# Editing a nanobody against a DUF4440 domain-containing protein

Target, a DUF4440 domain-containing protein from a Candidatus Melainabacteria bacterium: MDTTTVQYEIQVLEDKLVEAELRPDPNFFQTYLDDNAIMVNEGNAAMMKDKVVAAHQPGAGPKFTRVEMFDMQIIDHGTAAVVVCNGEYEMPGKTHKLKFTRTWVKKPEGWRIVSGTVA

Starting nanobody (VHH): QVQLQESGGGLVQAGGSLRLSCAASGSISSFNFIDWDRQAPGKQRELVATIYYDGTTNYADSVKGRFTISRDNAKNTVYLQMNSLKPEDTAVYYCNAVVRIGGGFVLDYWGQGTQVTVSS

In silico complex, binder last:
């Protein structure tokens, strides 16, 4: 089965997200989170772009020593894509296992994350 | 889920001092940062001070040299020492804590606020 152009483009961006969490790199989130993105955790929706960017500044928090996404599905909707995946995040003495969705929308300036969930 | 509770607000004369406390119901040692924000009546909420994970701090220009943010990880508490208070410091003060959880997500916790009133 062939990967669509959208699936390829979104996979590249999802790989960059992993690197941006490891370094960390705030510039990825400044660029690719939509200014009006809605992120949902445990039923609470919030617009958190400025805080996500701030939390990814070097020295702003514990570093992840490993970030791995797996079982990723990228559902191509043309000018939008839905990502569903599992993630594993490691830091000293801790490993977190989480499930994510992210919705990407293609805007004139390129792809942007407009919403997501974590569980 | 972490709950934050502010205390230490009150009425004080200009030039006086207050110390605010923000007590967390859980560990704060791994939080990315903890802020004090304030909101005066009819104004937008503004950032006052931040303490980051590595212990560095940042302050709004209007409070530099007068306010000091600090934390005690063993007590899960963050403080704001406010000296040389001015009437324009009158506001509800909120503590806010942010922790990165992965996937492009942060948890964003807020307290209920404590009133500070500075009389001239």
């Amino acid at each position: 089965m062939d990967t669509t152009t959208v699936q390829y483009e979104i996979q590249v961006l999802e790989d960059k997200l992993v690197e941006a969490e490891l370094r960390p790199d705030p510039n990825f989130f400044q660029t690719y989170l939509d200014d009006n993105a809605i992120m949902v955790n445990e039923g609470n929706a919030a617009m958190m772009k400025d805080k996500v960017v701030a939390a990814h500044q070097p020295g702003a928090g514990p570093k992840f020593t490993r970030v791995e996404m797996f079982d990723m599905q990228i559902i191509d909707h043309g000018t939008a894509a839905v990502v569903v995946c599992n993630g594993e995040y490691e830091m000293p003495g801790k490993t977190h296992k989480l499930k994510f969705t992210r919705t990407w929308v293609k805007k004139p300036e390129g792809w942007r994350i407009v919403s997501g969930t974590v569980a | 889920q972490v709950q934050l509770q502010e205390s230490g607000g009150g009425l004080v004369q200009a030039g006086g001092s207050l110390r605010l406390s923000c007590a967390a119901s859980g560990s704060i040692s791994s939080f990315n940062f903890i802020d004090w924000d304030r909101q005066a009546p009819g104004k937008q909420r503004e950032l006052v001070a931040t303490i980051y994970y590595d212990g560095t701090t940042n302050y709004a220009d209007s409070v530099k040299g007068r306010f000091t943010i600090s934390r005690d990880n063993a007590k899960n508490t963050v403080y704001l020492q406010m000296n040389s208070l001015k009437p324009e410091d009158t506001a509800v003060y909120y503590c806010n804590a942010v922790v990165r959880i992965g996937g492009g997500f942060v948890l964003d916790y807020w307290g209920q606020g404590t009133q500070v009133t500075v009389s001239s």

Residues are numbered sequentially along each chain, without an antibody numbering scheme. Every structure and binding outcome here is computed, and none comes from experiment.

The site spans the target's helical K51–H56 stretch, the loop that follows it, helical E21, and a strand surface including M39, F100 and G116–V118. The binder's CDR1 meets the helical stretch, CDR2 lies against the loop, and CDR3 reaches from the helices to the strands. Each mutant is compared with the parent sequence, the best design up to that point.

## 1. G104Y+F105I

The G104Y+F105I variant shows much poorer predicted binding. In the parent's CDR3, the G104 backbone hydrogen-bonds to target E21, and F105 rests on target M39, F100 and G116–V118. The mutant cannot be placed reliably. Branched isoleucine may cover that surface less well than a flat ring, but the edits cannot be separated.

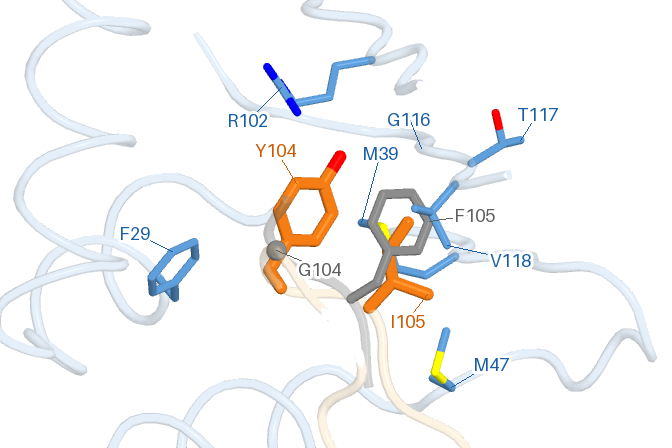
G104Y+F105I near target F29, M39, R102 and V118, with old side chains gray, new ones orange and target residues blue. In every panel, a dashed line is a polar contact in that particular model; the text follows the consensus of the predictions, so the two can differ.

## 2. Y53S+V106A

Predicted binding after Y53S+V106A is sharply reduced. Binder Y53 in CDR2 lies along target A60–P62, while V106 in CDR3 touches target M48, K51 and V52. Both edits remove nonpolar surface, and no dependable complex emerges. Losing valine's contact with the helix is one plausible cause.

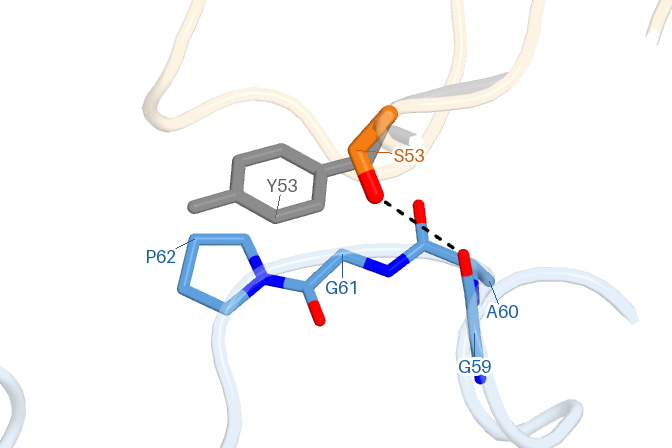
Y53S beside target G59, A60, G61 and P62.

## 3. G104A+D108W

With G104A+D108W, the binder is predicted to bind more weakly than the parent sequence. A104 keeps the backbone bond to target E21 and adds contact with target F29. W108 still touches target K51 but gives up aspartate's salt bridge to it and the contact with target M48. Binder N96 also loses its hydrogen bond to K51, and binder L107 leaves target N41. Stripping the lysine of polar partners probably outweighs the added contact.

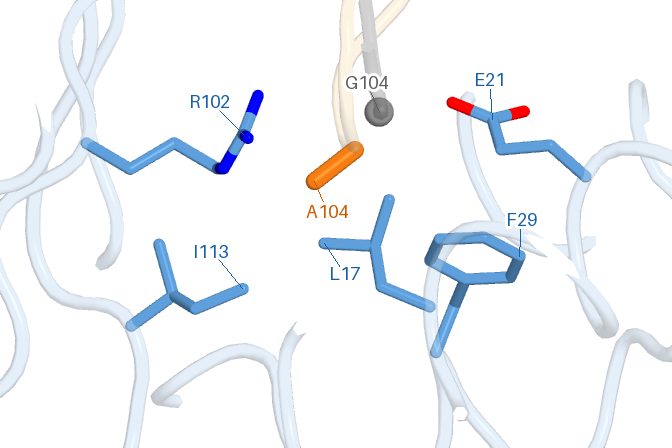
G104A near target L17, E21, F29 and R102.

## 4. Y52F+Y53R

With Y52F+Y53R, predicted binding goes up. In CDR2, Y52 only grazes target A60, whereas F52, lacking the hydroxyl, settles against target Q57, G59 and A60. R53 keeps contact with A60, bonds backbone to backbone with G59, and hydrogen-bonds to the target's P62 backbone. This closer fit to the loop appears to offset a lost bond between binder N32 and the target's A55 backbone. Both edits are carried forward.

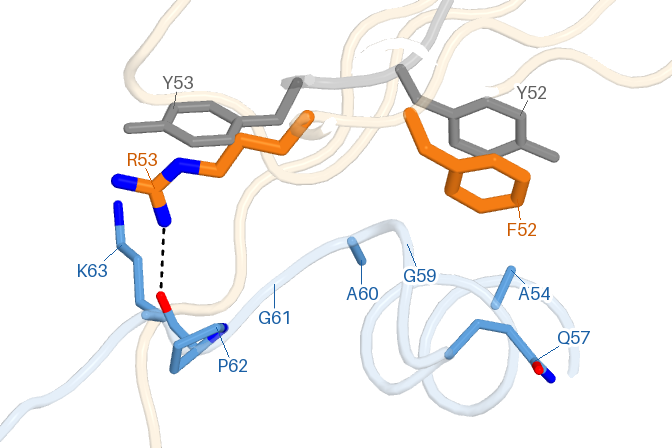
Y52F+Y53R alongside target A54, Q57 and G59–K63.

## 5. G104K+L107N

G104K+L107N is expected to weaken the complex greatly. The parent's G104 bonds to target E21 through its backbone, and its L107 leans on target N41. The mutant has no trustworthy placement. Lysine may be unwelcome near the target's positively charged R102, although the loss of leucine could also contribute.

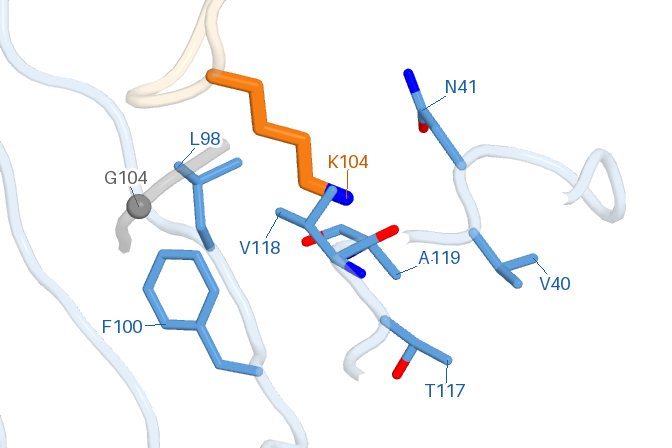
G104K, with the mutant overlaid on the parent's pose and target V40, N41, F100 and V118 drawn.

## 6. S30M+T56I

S30M+T56I is flagged for a large predicted affinity loss. Binder S30 in CDR1 and T56 in CDR2 merely brush target K63 and G59, respectively, and neither hydrophobic replacement finds a lasting partner. Binder F52 and R53 both lose their hold on G59, and binder N32 switches its backbone partner from target A60 to A55. These peripheral edits may disturb the seating of neighboring residues. The parent is retained.

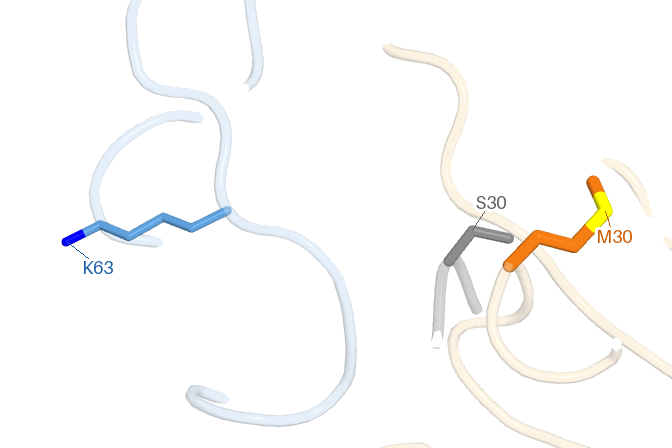
S30M near target K63.

## 7. F33W+F105H

The F33W+F105H variant shows far poorer modelled binding. W33 in CDR1 touches target K51, A54 and A55, as phenylalanine does. H105 keeps the strand contacts and adds a hydrogen bond to target N41, but its polar ring may suit this largely nonpolar patch less well. Binder F52 also leaves target G59 and A60, and binder R53 loses its G59 bond.

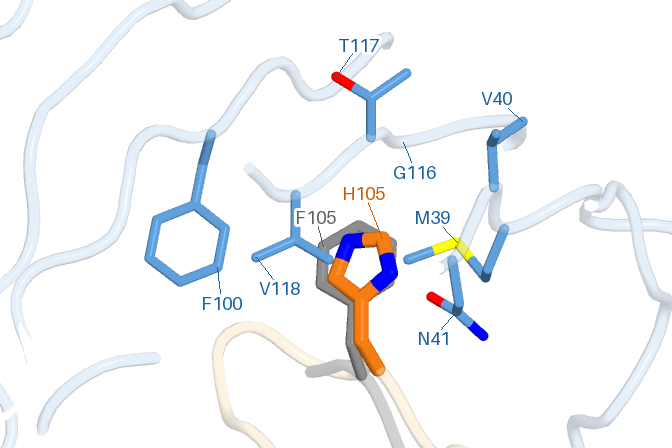
F105H among target M39, N41, F100 and G116–V118.

## 8. R100Y+D108L

Predicted binding after R100Y+D108L is greatly reduced. In this parent, CDR3's R100 hydrogen-bonds to target H56 and the backbones of target E21 and G61, while binder D108 only skims target M48 and K51. The mutant's position is uncertain. Tyrosine cannot reproduce arginine's spread of hydrogen-bond donors, making that edit the likelier cause.

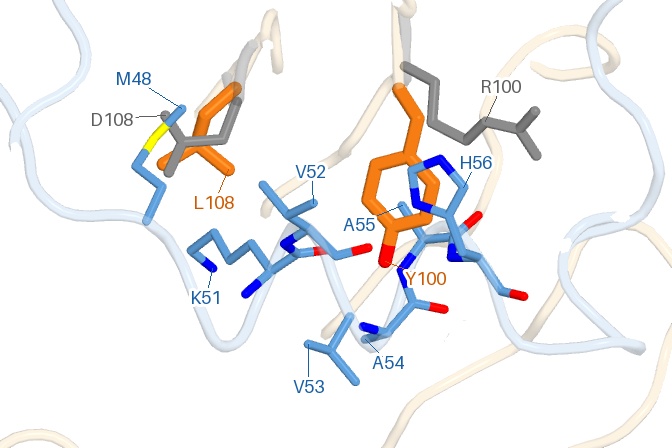
R100Y+D108L overlaid on the parent's pose, with target M48 and K51–H56.

## 9. F52T+V106M

The F52T+V106M binder is predicted to bind far more weakly than the parent sequence. T52 retains just a glancing contact with target A60, where phenylalanine spans Q57, G59 and A60, and binder R53 loses its G59 bond. M106 keeps target V52 but trades target M48 for M47 and K51. Threonine seems too small to cover the loop, and the longer methionine does not compensate.

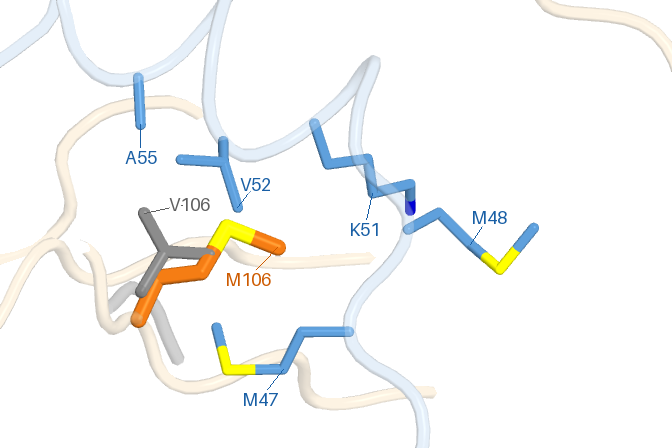
V106M near target M47, M48, K51 and V52.

## 10. F33W+R100W

With F33W+R100W, predicted binding drops steeply. The parent's F33 sits against the target's K51–A55 helix, and its R100 links target E21, H56 and G61. No reliable arrangement is found for the mutant. As with tyrosine, a rigid ring at binder position 100 probably cannot replace arginine's polar network, though W33 may share the responsibility.

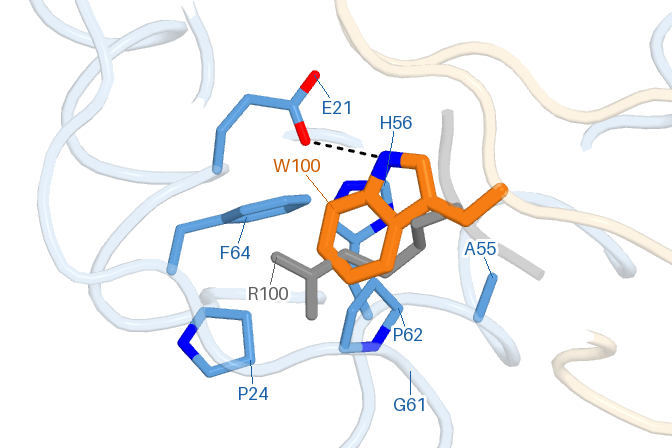
R100W near target E21, H56, P62 and F64.

## 11. F52T+F105H

F52T+F105H is expected to weaken the complex substantially. T52 makes only faint contact with target G59 and A60, and binder R53 again loses its G59 bond. H105 touches the same strand residues as phenylalanine, this time without bonding to target N41. Each edit replaces a hydrophobic ring with something more polar, which may cost favorable burial even where contacts persist.

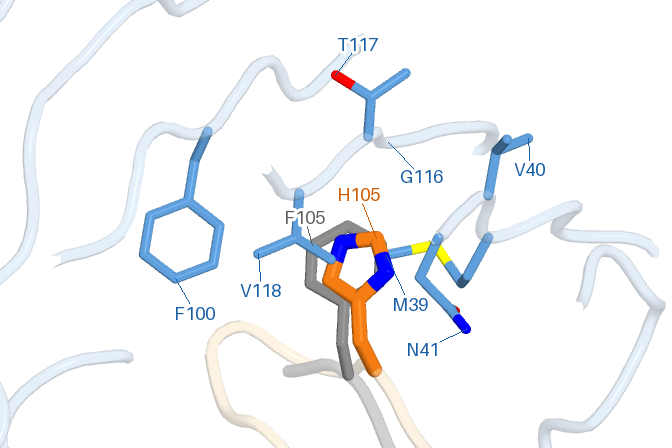
F105H beside target M39, V40, F100 and G116–V118.

## 12. R53N+L107R

R53N+L107R is flagged for a predicted affinity gain. N53 lies against target A60 and G61, giving up arginine's bonds to target G59 and P62. In CDR3, R107 exchanges leucine's contact with target N41 for a salt bridge to target E42. Binder F52 trades target G59 for A54, and binder I101 gains target L98. The new charge pair is a plausible source of the gain, though it is not tested alone. Both edits enter the parent sequence.

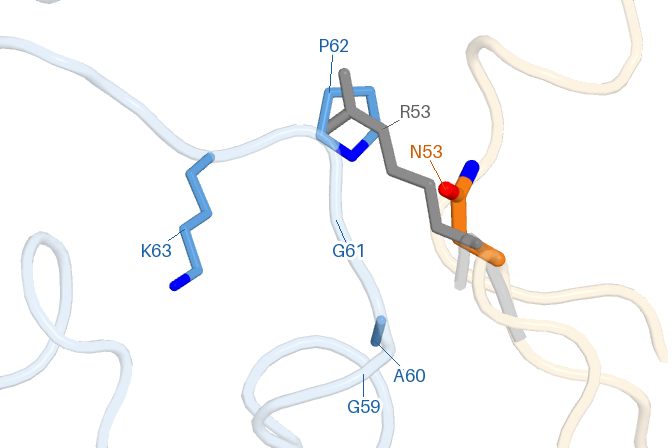
R53N beside the target's G59–K63 loop.

## 13. F31G+G103K

The F31G+G103K variant shows much poorer predicted binding. Binder F31 in CDR1 lightly touches target G61 and P62, while the backbone of CDR3's G103 hydrogen-bonds to target E21, Y89 and R102. The mutant lacks a credible placement. Lysine may strain this closely bonded backbone or repel R102, and removing F31 could loosen CDR1.

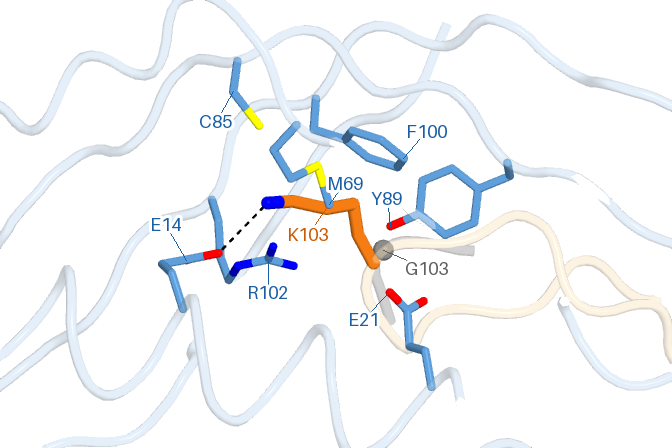
G103K near target E14, E21, Y89 and R102.

## 14. G102I+F105I

Predicted binding after G102I+F105I is heavily reduced. Binder G102 has marginal contacts with target E21, F64, Y89 and F100, and binder F105 covers the neighboring strands. The mutant cannot be positioned with confidence. Isoleucine at 102 may crowd the site or restrict CDR3's backbone, while at 105 it again removes the aromatic ring.

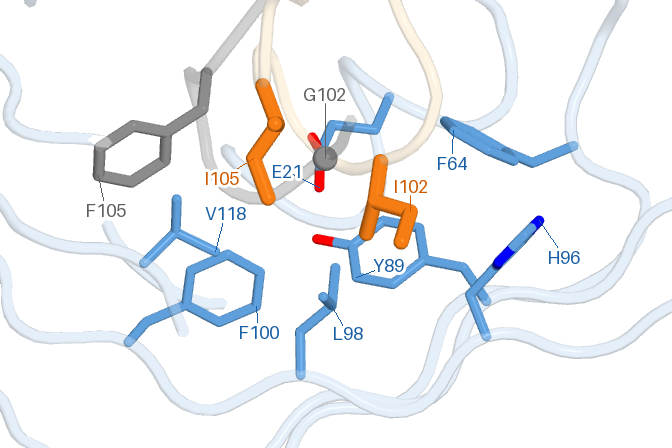
G102I+F105I overlaid on the parent's pose, with target E21, F64, Y89, F100 and V118.

## 15. T50R+G104E

With T50R+G104E, the binder is predicted to bind more strongly than the parent sequence. CDR2's T50 has no persistent partner, and R50 only grazes target A54. E104 gives up glycine's backbone bond to target E21 but reaches target F29, L33 and M39 and forms a salt bridge with target R102. Binder R100 loses a bond to the target's P62 backbone, and binder G103 loses its bond to R102.

Glutamate probably drives the gain, since its methylene groups suit the nonpolar neighbors and its charge complements R102. Alanine, tyrosine and lysine offer no such charge pairing. Both edits are carried forward.

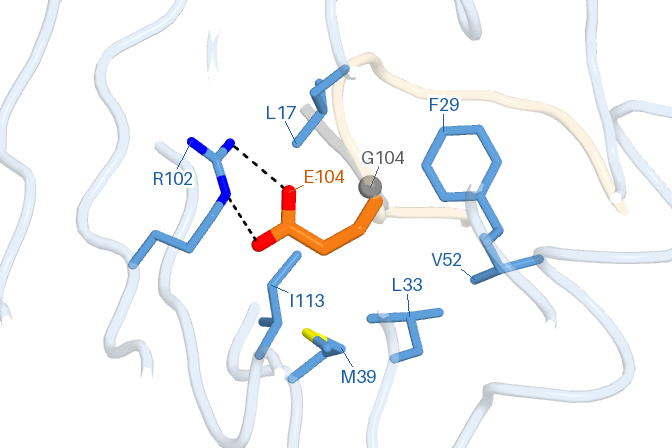
G104E among target F29, L33, M39 and R102.

## 16. F33Y+N53S

With F33Y+N53S, predicted binding stays about the same. Y33 keeps target A54 and A55 but loses K51. S53 replaces asparagine's surface contacts with hydrogen bonds to the target's G59 and A60 backbones, and binder F52 trades target A54 for G59. Gains and losses seem to balance, so the parent stands. Serine's acceptability here points toward V106A as the problem in mutant 2, although the backgrounds differ.

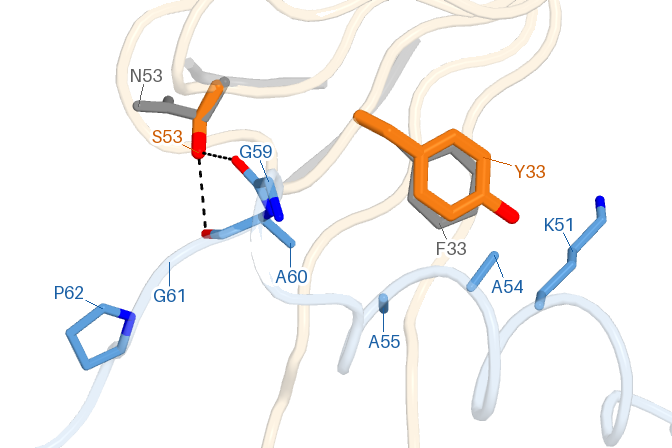
F33Y+N53S near target K51, A54, A55 and G59–P62.

## 17. I101F+G103R

I101F+G103R is expected to weaken the complex. In CDR3, F101 keeps isoleucine's contacts with target H96 and L98 and adds target N41 and V118. R103 preserves the backbone bonds to target E21 and Y89, forms salt bridges with target E14 and E21, and touches target L17, M69 and F100. However, it brings positive charge close to target R102, and binder E104 loses target F29. Repulsion and crowding may outweigh the added contacts. Neither edit is kept.

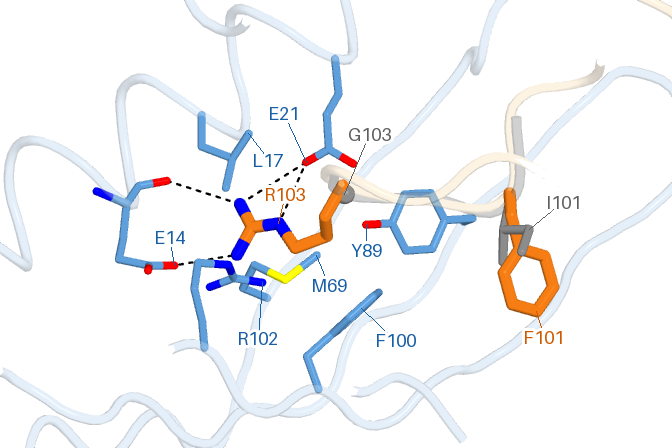
I101F+G103R with target E14, L17, E21, Y89 and R102.

## The final design and what the target favors

The best design is mutant 15, which differs from the start by T50R+Y52F+Y53N+G104E+L107R. Its predicted binding is far better than that of the starting nanobody, and its interface is modelled with confidence.

Final sequence: QVQLQESGGGLVQAGGSLRLSCAASGSISSFNFIDWDRQAPGKQRELVARIFNDGTTNYADSVKGRFTISRDNAKNTVYLQMNSLKPEDTAVYYCNAVVRIGGEFVRDYWGQGTQVTVSS

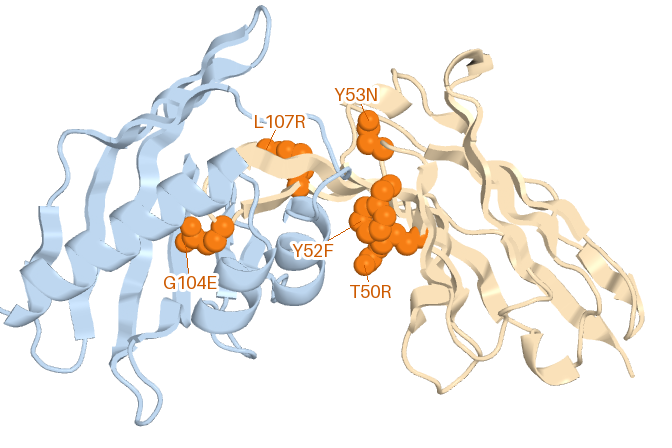
The final complex, with the target pale blue, the binder pale orange and side chains that differ from the start as orange spheres.

Because edits come in pairs, preferences at single positions are inferences. The predictions favor an interface carried mainly by the binder's CDR3. Its R100 supplies hydrogen bonds to target E21 and H56, its G102 and G103 keep the loop compact, and its F105 lays a hydrophobic ring on target M39, F100 and G116–V118. A medium, branched V106 suits target M48, K51 and V52. Around these, the binder's charges complement the target's: E104 with R102, R107 with E42, and D108 with K51.

Along the target's helix and following loop, the predictions favor phenylalanine at binder position 52 and phenylalanine or tyrosine at 33. Binder position 53 is more permissive, accommodating arginine, asparagine or serine.

They disfavor positive side chains at binder positions 103 and 104 near target R102, rings in place of binder R100, and polar or branched replacements for binder F52 and F105. Tryptophan at binder position 33 and hydrophobic replacements at 30, 56 and 108 also appear only in mutants predicted to bind more weakly. Added contacts seem to help only when they match the local charge and leave the rest of the interface well seated.